Scientist: The target is phosphoglycerate mutase from Burkholderiales: MKTITLVRHGESEANAGLPSGDPALIPLTATGIAQAAHWARSMDWQPAQVFSSYYQRAQHTAAPCAARWRLPIETIENLHEFVTLPPDEVAGTTNLARKPLIDAYWARAEPAHCTGPGAESFLAFAGRVDQVRVRLEALPDRSVVFGHGMWLAMLVWRCMGFPVDSTRAMQAFRAFQLGLPMPNCCSYALHGDDGHWAIRFAAALPRALPTPGEQAMQIQ

The starting minibinder is: MVKFEYNDKDDEFFIYFSSDTKEKDPKTLEEAFKVIKKLFKKSPDKEEREKYLKILKDFIKDEKKK

Predicted starting complex, target first:
């Protein structure tokens, strides 16, 4: 039996309602930095390896854990968050200002549609989550993986065996994702061996510092 | 094969699956909906919760016919 711990990054400037540009470079807030430090201090076990997406907010959330245990942070390709809108077209706006565009994207619910340069289709996103899932199942026991909320929701969706290749499936995924608990620095655990796995979320898991609002998990 | 467990006391859920889970079993889809429904009881907005659960219920019903 092995356990892979999956952690959503701490509060970012975009989560806090500040304008943002390049998704890869969105920094943590002071609250997000404190959340990451608290998460790392709260560990009562030693990680074997530390992984992160290449996005700055995930890397910086992993940093206190990596430093505490003197481990390098290894980047996992394709672990970064879903990019639904072209970053250059929305740069300098808040998530709240983007909401009409985000709502239109999900209302259209065309799995193969890409909204423009630098964005990705729902099918492409699901495909890269499927690729990383294979790698996650091969990681050593006590690996810790720092990533993103919508990405984790898709992992759970795909682990349940649900499709992504129809409007109905895409709409259902969005409804599921909006109800899935995903506060900043929350933990999901992937438990398993020999091809039999469980994904666990527990409300009793230690929480980092208070998150500025659970609505932030719903605007991704 | 997918199985679901929900622990009301600790607000925990478990989704058990195999690495080769590509087959959909109608019983598995019903169990998945039961867990999702319990998770959504904690949603803050009753109207939104009912909307999302209806979308998911209809989707699972359609998937069971396949």
């Amino acid at each position: 039996m092995k356990t892979i711990t999956l952690v959503r990054h701490g509060e970012s400037e975009a989560n806090a309602g500040l304008p943002s540009g390049d998704p890869a470079l969105i920094p943590l807030t002071a609250t997000g930095i404190a959340q990451a430090a608290h998460w790392a201090r709260s560990m009562d076990w030693q990680p074997a390896q530390v992984f992160s997406s290449y996005y700055q907010r995930a890397q910086h959330t992993a940093a206190p854990c990596a430093a505490r245990w003197r481990l390098p942070i290894e980047t996992i390709e394709n672990l970064h968050e879903f990019v639904t809108l072209p970053p250059d077209e929305v740069a300098g706006t808040t998530n709240l200002a983007r909401k009409p565009l985000i709502d239109a994207y999900w209302a259209r619910a065309e799995p193969a549609h890409c909204t423009g340069p630098g964005a990705e289709s729902f099918l492409a996103f699901a495909g890269r989550v499927d690729q990383v899932r294979v790698r996650l199942e091969a990681l050593p026991d006590r690996s810790v993986v720092f990533g993103h909320g919508m990405w984790l929701a898709m992992l759970v969706w795909r682990c349940m065996g649900f499709p992504v290749d129809s409007t109905r499936a895409m709409q259902a995924f969005r409804a599921f994702q909006l109800g899935l608990p995903m506060p900043n620095c929350c933990s999901y655990a992937l438990h398993g061996d020999d091809g039999h796995w469980a994904i666990r979320f527990a409300a009793a898991l230690p929480r980092a510092l208070p998150t500025p609002g659970e609505q932030a998990m719903q605007i991704q | 094969m997918v199985k679901f467990e929900y622990n009301d006391k600790d607000d925990e859920f478990f989704i058990y699956f195999s690495s080769d889970t590509k087959e959909k079993d109608p019983k598995t889809l019903e169990e998945a909906f039961k867990v999702i429904k319990k998770l959504f009881k904690k949603s803050p907005d009753k109207e939104e919760r009912e909307k999302y659960l209806k979308i998911l219920k209809d989707f699972i019903k359609d998937e069971k016919k396949k």

All structures and binding outcomes here come from a prediction model, not from measurement.

The first change is F14E, on the binder's second strand, where F14 rests against target R200. Is the binder predicted to attach better?

Colleague: No, about as before, so the starting design remains the reference. E14 keeps that contact and adds a salt bridge to R200. Binder E12 already pairs with this arginine, so a second acid may add little.

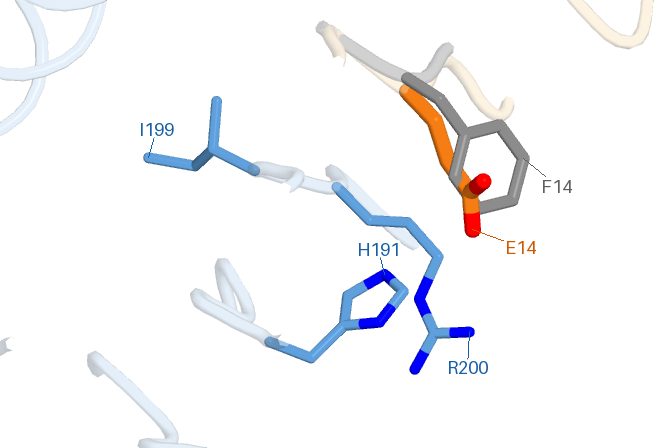
F14E beside target I199 and R200, with the old side chain gray, the new one orange and target residues blue. Only one of the repeated predictions is pictured each time, with dashes for its possible hydrogen bonds; some don't hold up in repeat predictions, and the text doesn't count them.

Scientist: On the same strand, D11 makes a backbone hydrogen bond to target A203, and F17 sits among target R133, C159, L190 and W197 to I199. Would D11L with F17S tighten or loosen the modelled grip?

Colleague: Loosen it. The binder shifts, and L11 trades the A203 bond for contact with target F201. S17 hydrogen-bonds to the backbones of C159 and W197, but probably leaves a largely hydrophobic pocket underfilled. Either change could be responsible.

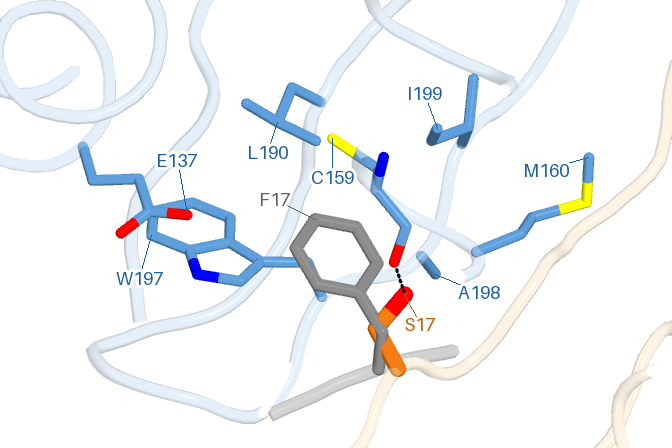
F17S among target C159, L190, W197 and I199.

Scientist: F17N alters that pocket residue, and E63V replaces a second-helix glutamate touching target P163. Do they make the predicted association less stable?

Colleague: Yes, far less stable. The pose moves, N17 holds only target W197, and V63 has no lasting contact. Again a small polar side chain seems a poor substitute for the ring, though E63V may share the blame.

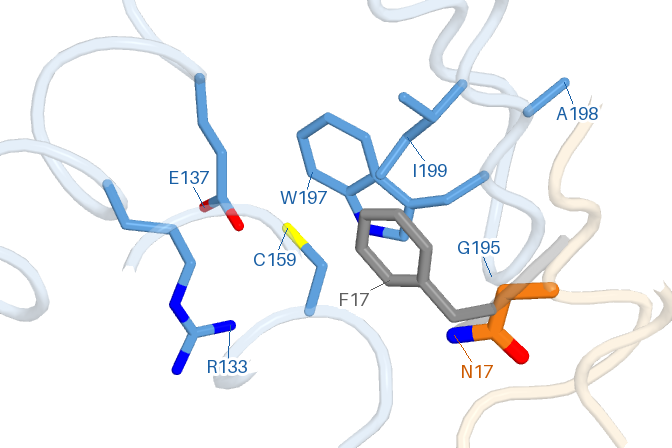
F17N near target R133, C159, W197 and I199.

Scientist: Strand residue F13 lies against target F201 and bonds to its backbone. Is attachment expected to improve with F13W?

Colleague: No, it stays about the same, and the reference stands. W13 touches target Y188 as well as F201 but loses the backbone bond, so gain and loss may cancel.

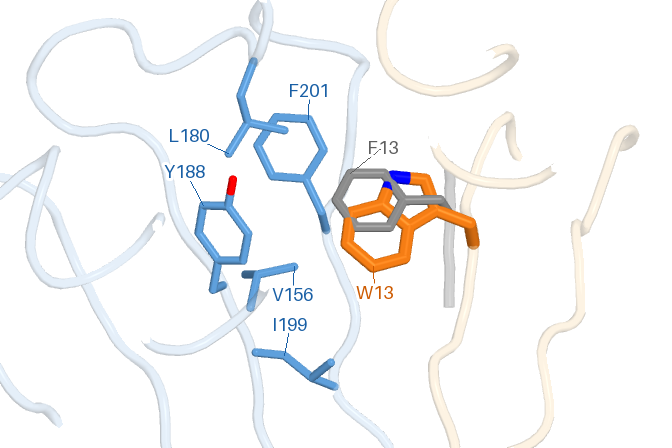
F13W beside target Y188 and F201.

Scientist: E48, in the binder's second helix, has no stable target contact. Would E48K tighten or loosen the grip?

Colleague: Tighten it, the model predicts, and this mutant becomes the reference. K48 has no stable contact either, although binder F40 now reaches target L180 and binder Y52 reaches target G179. The effect may be indirect, since the lysine's own contacts don't explain it.

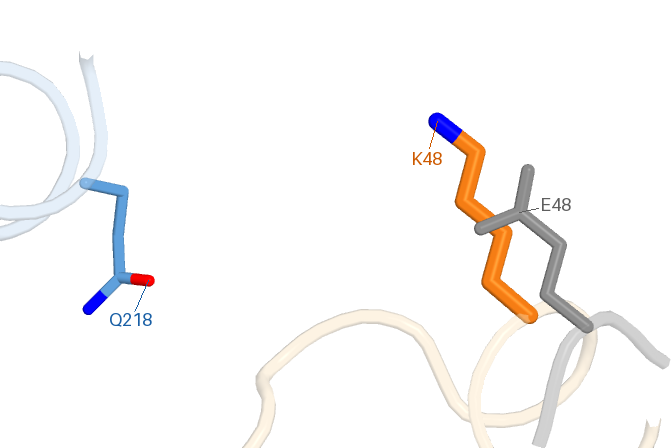
E48K shown with target Q218.

Scientist: Next come I15Y, F17M, L29P and D62A. I15 touches target M160 and bonds to the backbone of target I199, F17 fills its pocket, first-helix L29 meets target F162, and D62 pairs with target R168. Is the computed association less stable?

Colleague: No, stability is about the same, and the reference is kept. In a shifted pose, Y15 and P29 only graze the target, M17 touches I199, and A62 meets R168 without a salt bridge. These thinner contacts don't explain why the mutant holds up.

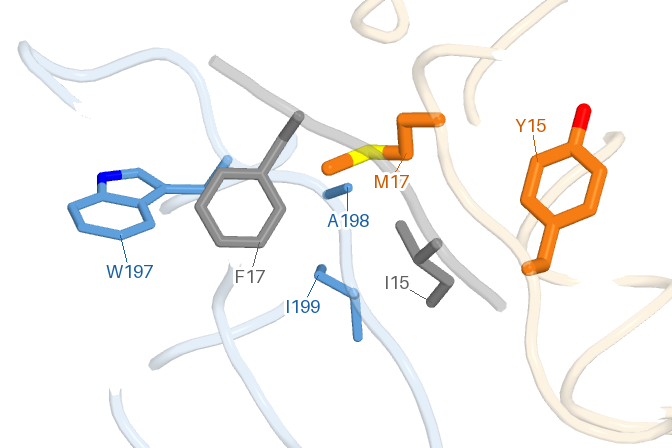
F17M and I15Y by target W197, A198 and I199, with the old binder overlaid on the new pose.

Scientist: Second-helix Y52 lies against target A175, L178 and G179. Does the modelled binder attach better after Y52F?

Colleague: No, less well. F52 keeps A175 and L178 but loses G179, while binder L39 and F40 lose target F201 and L180, respectively. Only a hydroxyl is removed, so it may help seat the helices, though no hydrogen bond to the target is evident.

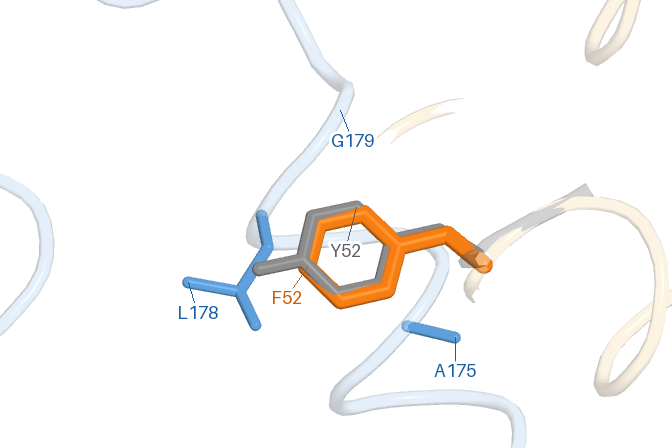
Y52F against target A175, L178 and G179.

Scientist: Consider I15V, F33L, F40L and D62E. I15 meets target M160 and I199, F33 has no regular target partner, first-helix F40 covers target F176, G179 and L180, and D62 pairs with target R168. Would the predicted grip tighten or loosen?

Colleague: Loosen. V15 preserves its contacts, but L40 retains only G179, and E62 touches R168 without the salt bridge. L33 stays off the target. Reduced hydrophobic cover and the lost charge pair are plausible causes, though neither is isolated.

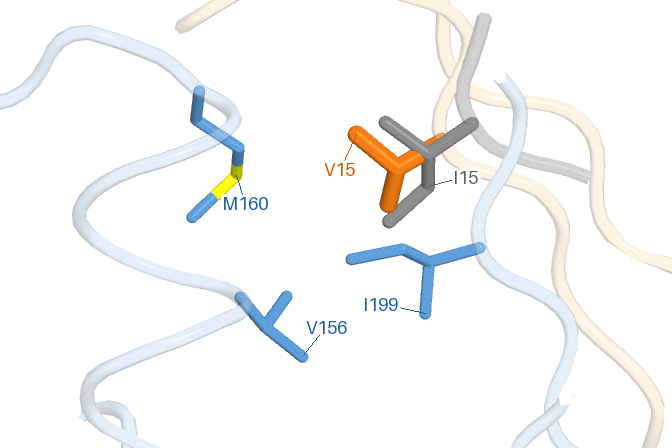
I15V near target V156, M160 and I199.

Scientist: In the second helix, L56 nestles against target W157, A172, A175 and F176, and D62 has its salt bridge. Do L56D and D62W destabilize the modelled association?

Colleague: Yes, it becomes less stable. Neither new residue keeps a steady contact, and the binder repositions. Burying aspartate against a hydrophobic patch is probably costly, and tryptophan cannot replace the charge pair with target R168.

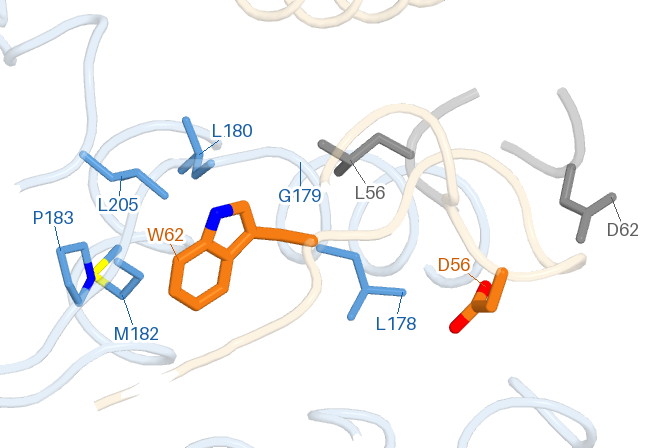
D62W and L56D with target L178, L180 and M182, the old binder overlaid on the new pose.

Scientist: Now take F14D, A32F, Y52L and F59Q. On the target, F14 touches R200, A32 touches F162, Y52 meets A175, L178 and G179, and F59 sits among W157, P163, R168, A169 and A172. Is predicted attachment any better?

Colleague: No, it is far worse. D14 forms a salt bridge with R200, and F32 reaches target M160 and F176, but L52 keeps only A175 and Q59 only A172. Stripping nonpolar contact from the second helix likely hurts, though the four effects can't be separated.

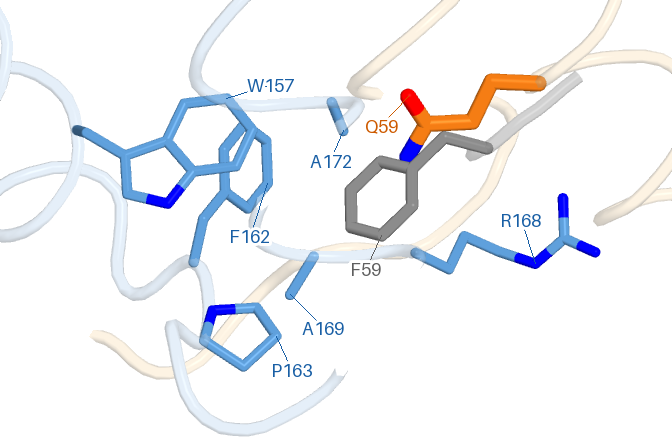
F59Q among target W157, P163, R168 and A172.

Scientist: What about T21D, I36L, L39K and K42Q? Loop residue T21 has no steady partner. From the first helix, I36 touches target M160 and F176, L39 target L180 and F201, and K42 target P181. Is the expected grip tighter or looser?

Colleague: Looser, with a shifted pose. L36 meets target F176 and G179, K39 merely brushes G179 and P181, and D21 and Q42 hold nothing. A charge at position 39 may suit that nonpolar surface poorly, among other possible causes.

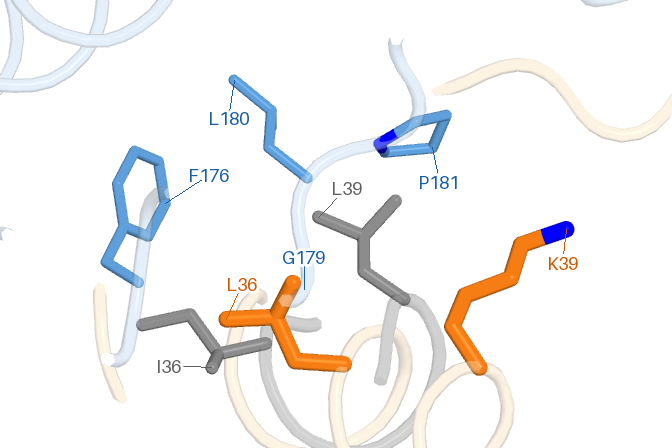
I36L and L39K by target F176, G179, L180 and P181, with the old binder overlaid on the new pose.

Scientist: D10T alters a loop residue with no lasting contact, and F59L replaces the ring lodged between target W157, P163 and A172. Does the predicted association become less stable?

Colleague: No, more stable, and both changes join E48K in the reference. T10 stays free, while L59 keeps all the ring's partners and adds target F162. Binder E23 gains a salt bridge to target R158, and binder K24 a backbone bond to target G161. Leucine may fit this hollow better, but D10T could contribute.

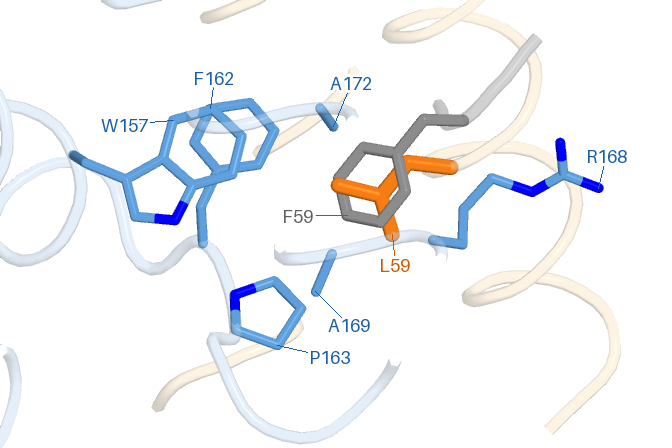
F59L among target W157, F162, P163 and A172.

Scientist: Binder L39 now touches target P181 and F201. Does L39F improve attachment in the model?

Colleague: No, the binder attaches less well. F39 adds target G179 and L180, yet the new links to target R158 and G161 disappear, and binder I55 loses target A175. The larger ring may gain local contact at the expense of fit elsewhere.

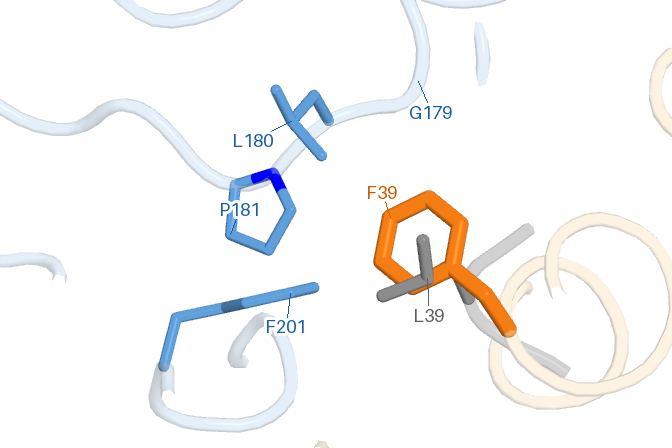
L39F against target G179, L180, P181 and F201.

Scientist: Binder I15 touches target M160 and F201 and bonds to I199, while loop residue K22 skims target G161. Would I15M with K22T tighten or loosen the computed grip?

Colleague: Loosen it. M15 keeps the backbone bond and spreads to target V156 and C159 but leaves F201. T22 still skims G161, while binder K24 loses its links to target G161 and D165. That weakened loop may matter, whichever change causes it.

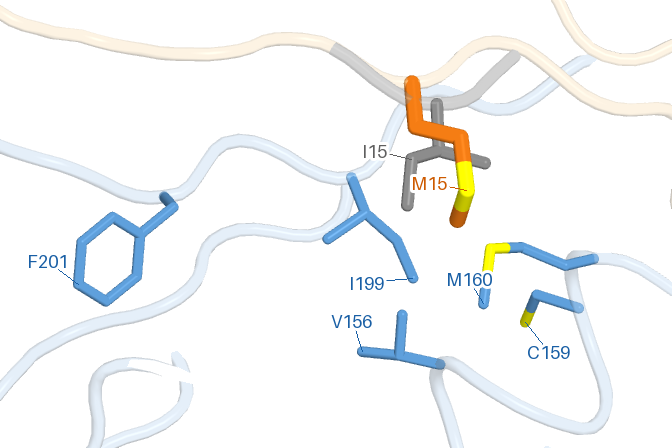
I15M among target V156, C159, M160, I199 and F201.

Scientist: Suppose I15V, at that same strand site, comes with Y52F, where the tyrosine now touches target A175 and L178. Is the association predicted to be less stable?

Colleague: Yes. V15 retains its partners, but F52 leaves L178 for target A172 and F176, keeping A175, and binder E63 approaches the like-charged target D165. Since Y52F also fares worse alone, it is the likelier cause.

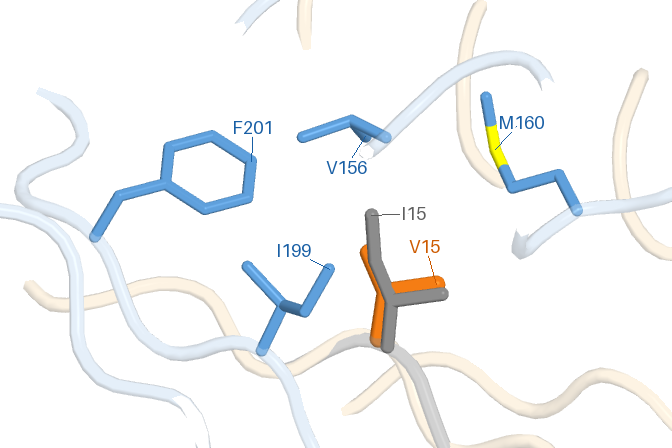
I15V beside target M160, I199 and F201.

Scientist: Another mutant combines F17W, K24A, L29M and D45L. F17 occupies its pocket, K24 contacts target G161, P163 and D165, L29 touches target F162, and loop residue D45 has no firm contact. Is better attachment predicted?

Colleague: Yes, and all four enter the reference. W17 keeps the pocket contacts, A24 keeps the G161 backbone bond without the D165 salt bridge, and M29 stays on F162. L45 reaches target L178, and binder S43 bonds to the backbone of target G179. A fuller pocket and an added hydrophobic contact could both help, but no single change can be credited.

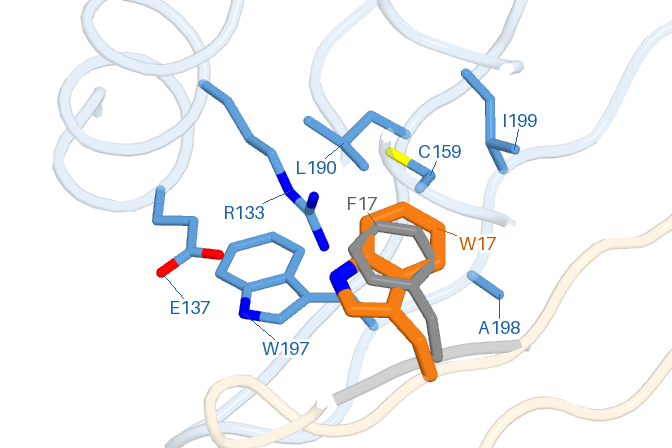
F17W among target R133, C159, L190, W197 and I199.

Scientist: First-strand V2 and second-strand I15 both touch target M160, and I15 also lies against and bonds to target I199. Would V2I with I15V tighten or loosen the modelled grip?

Colleague: Tighten it, so both are kept. Their partners stay the same, while binder L59 regains target F162 and binder E12 moves its side-chain packing from target R200 to A202. One side chain grows as the other shrinks, perhaps improving the fit around M160, though the contacts don't settle it.

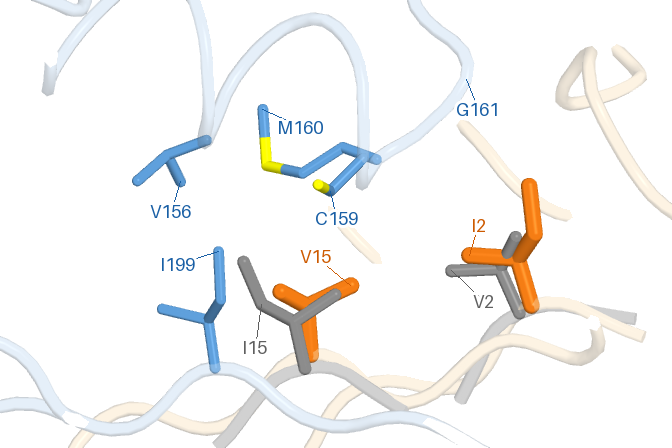
I15V and V2I around target V156, M160 and I199.

Scientist: Which design is best overall?

Colleague: That one, predicted to bind far better than the start, with a confidently modelled interface. It carries V2I, D10T, I15V, F17W, K24A, L29M, D45L, E48K and F59L: MIKFEYNDKTDEFFVYWSSDTKEADPKTMEEAFKVIKKLFKKSPLKEKREKYLKILKDLIKDEKKK

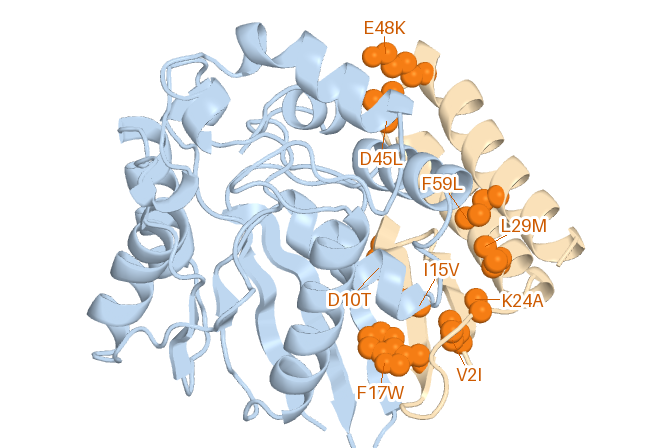
The final complex, with the target pale blue, the binder pale orange and side chains that differ from the start as orange spheres.

Scientist: What does this target want from a binder?

Colleague: The predictions favor a strand whose positions 11, 13, 15 and 17 pair with the target backbone from A203 to W197. They favor a large hydrophobic residue at 17, compact branched ones at 2 and 15 around target M160, and nonpolar side chains at 29, 36, 39, 40 and 45. On the second helix, they prefer tyrosine at 52 and leucines at 56 and 59, the leucines facing target W157 and A172. Acids at 12 and 62 pair with target R200 and R168, although one mutant loses the latter pair without evident cost.

They argue against phenylalanine at 39 or 52 and, from combined changes only, against small polar residues at 17, charges at 39 or 56, and glutamine at 59. An extra salt bridge or a bigger ring does not by itself promise tighter predicted binding.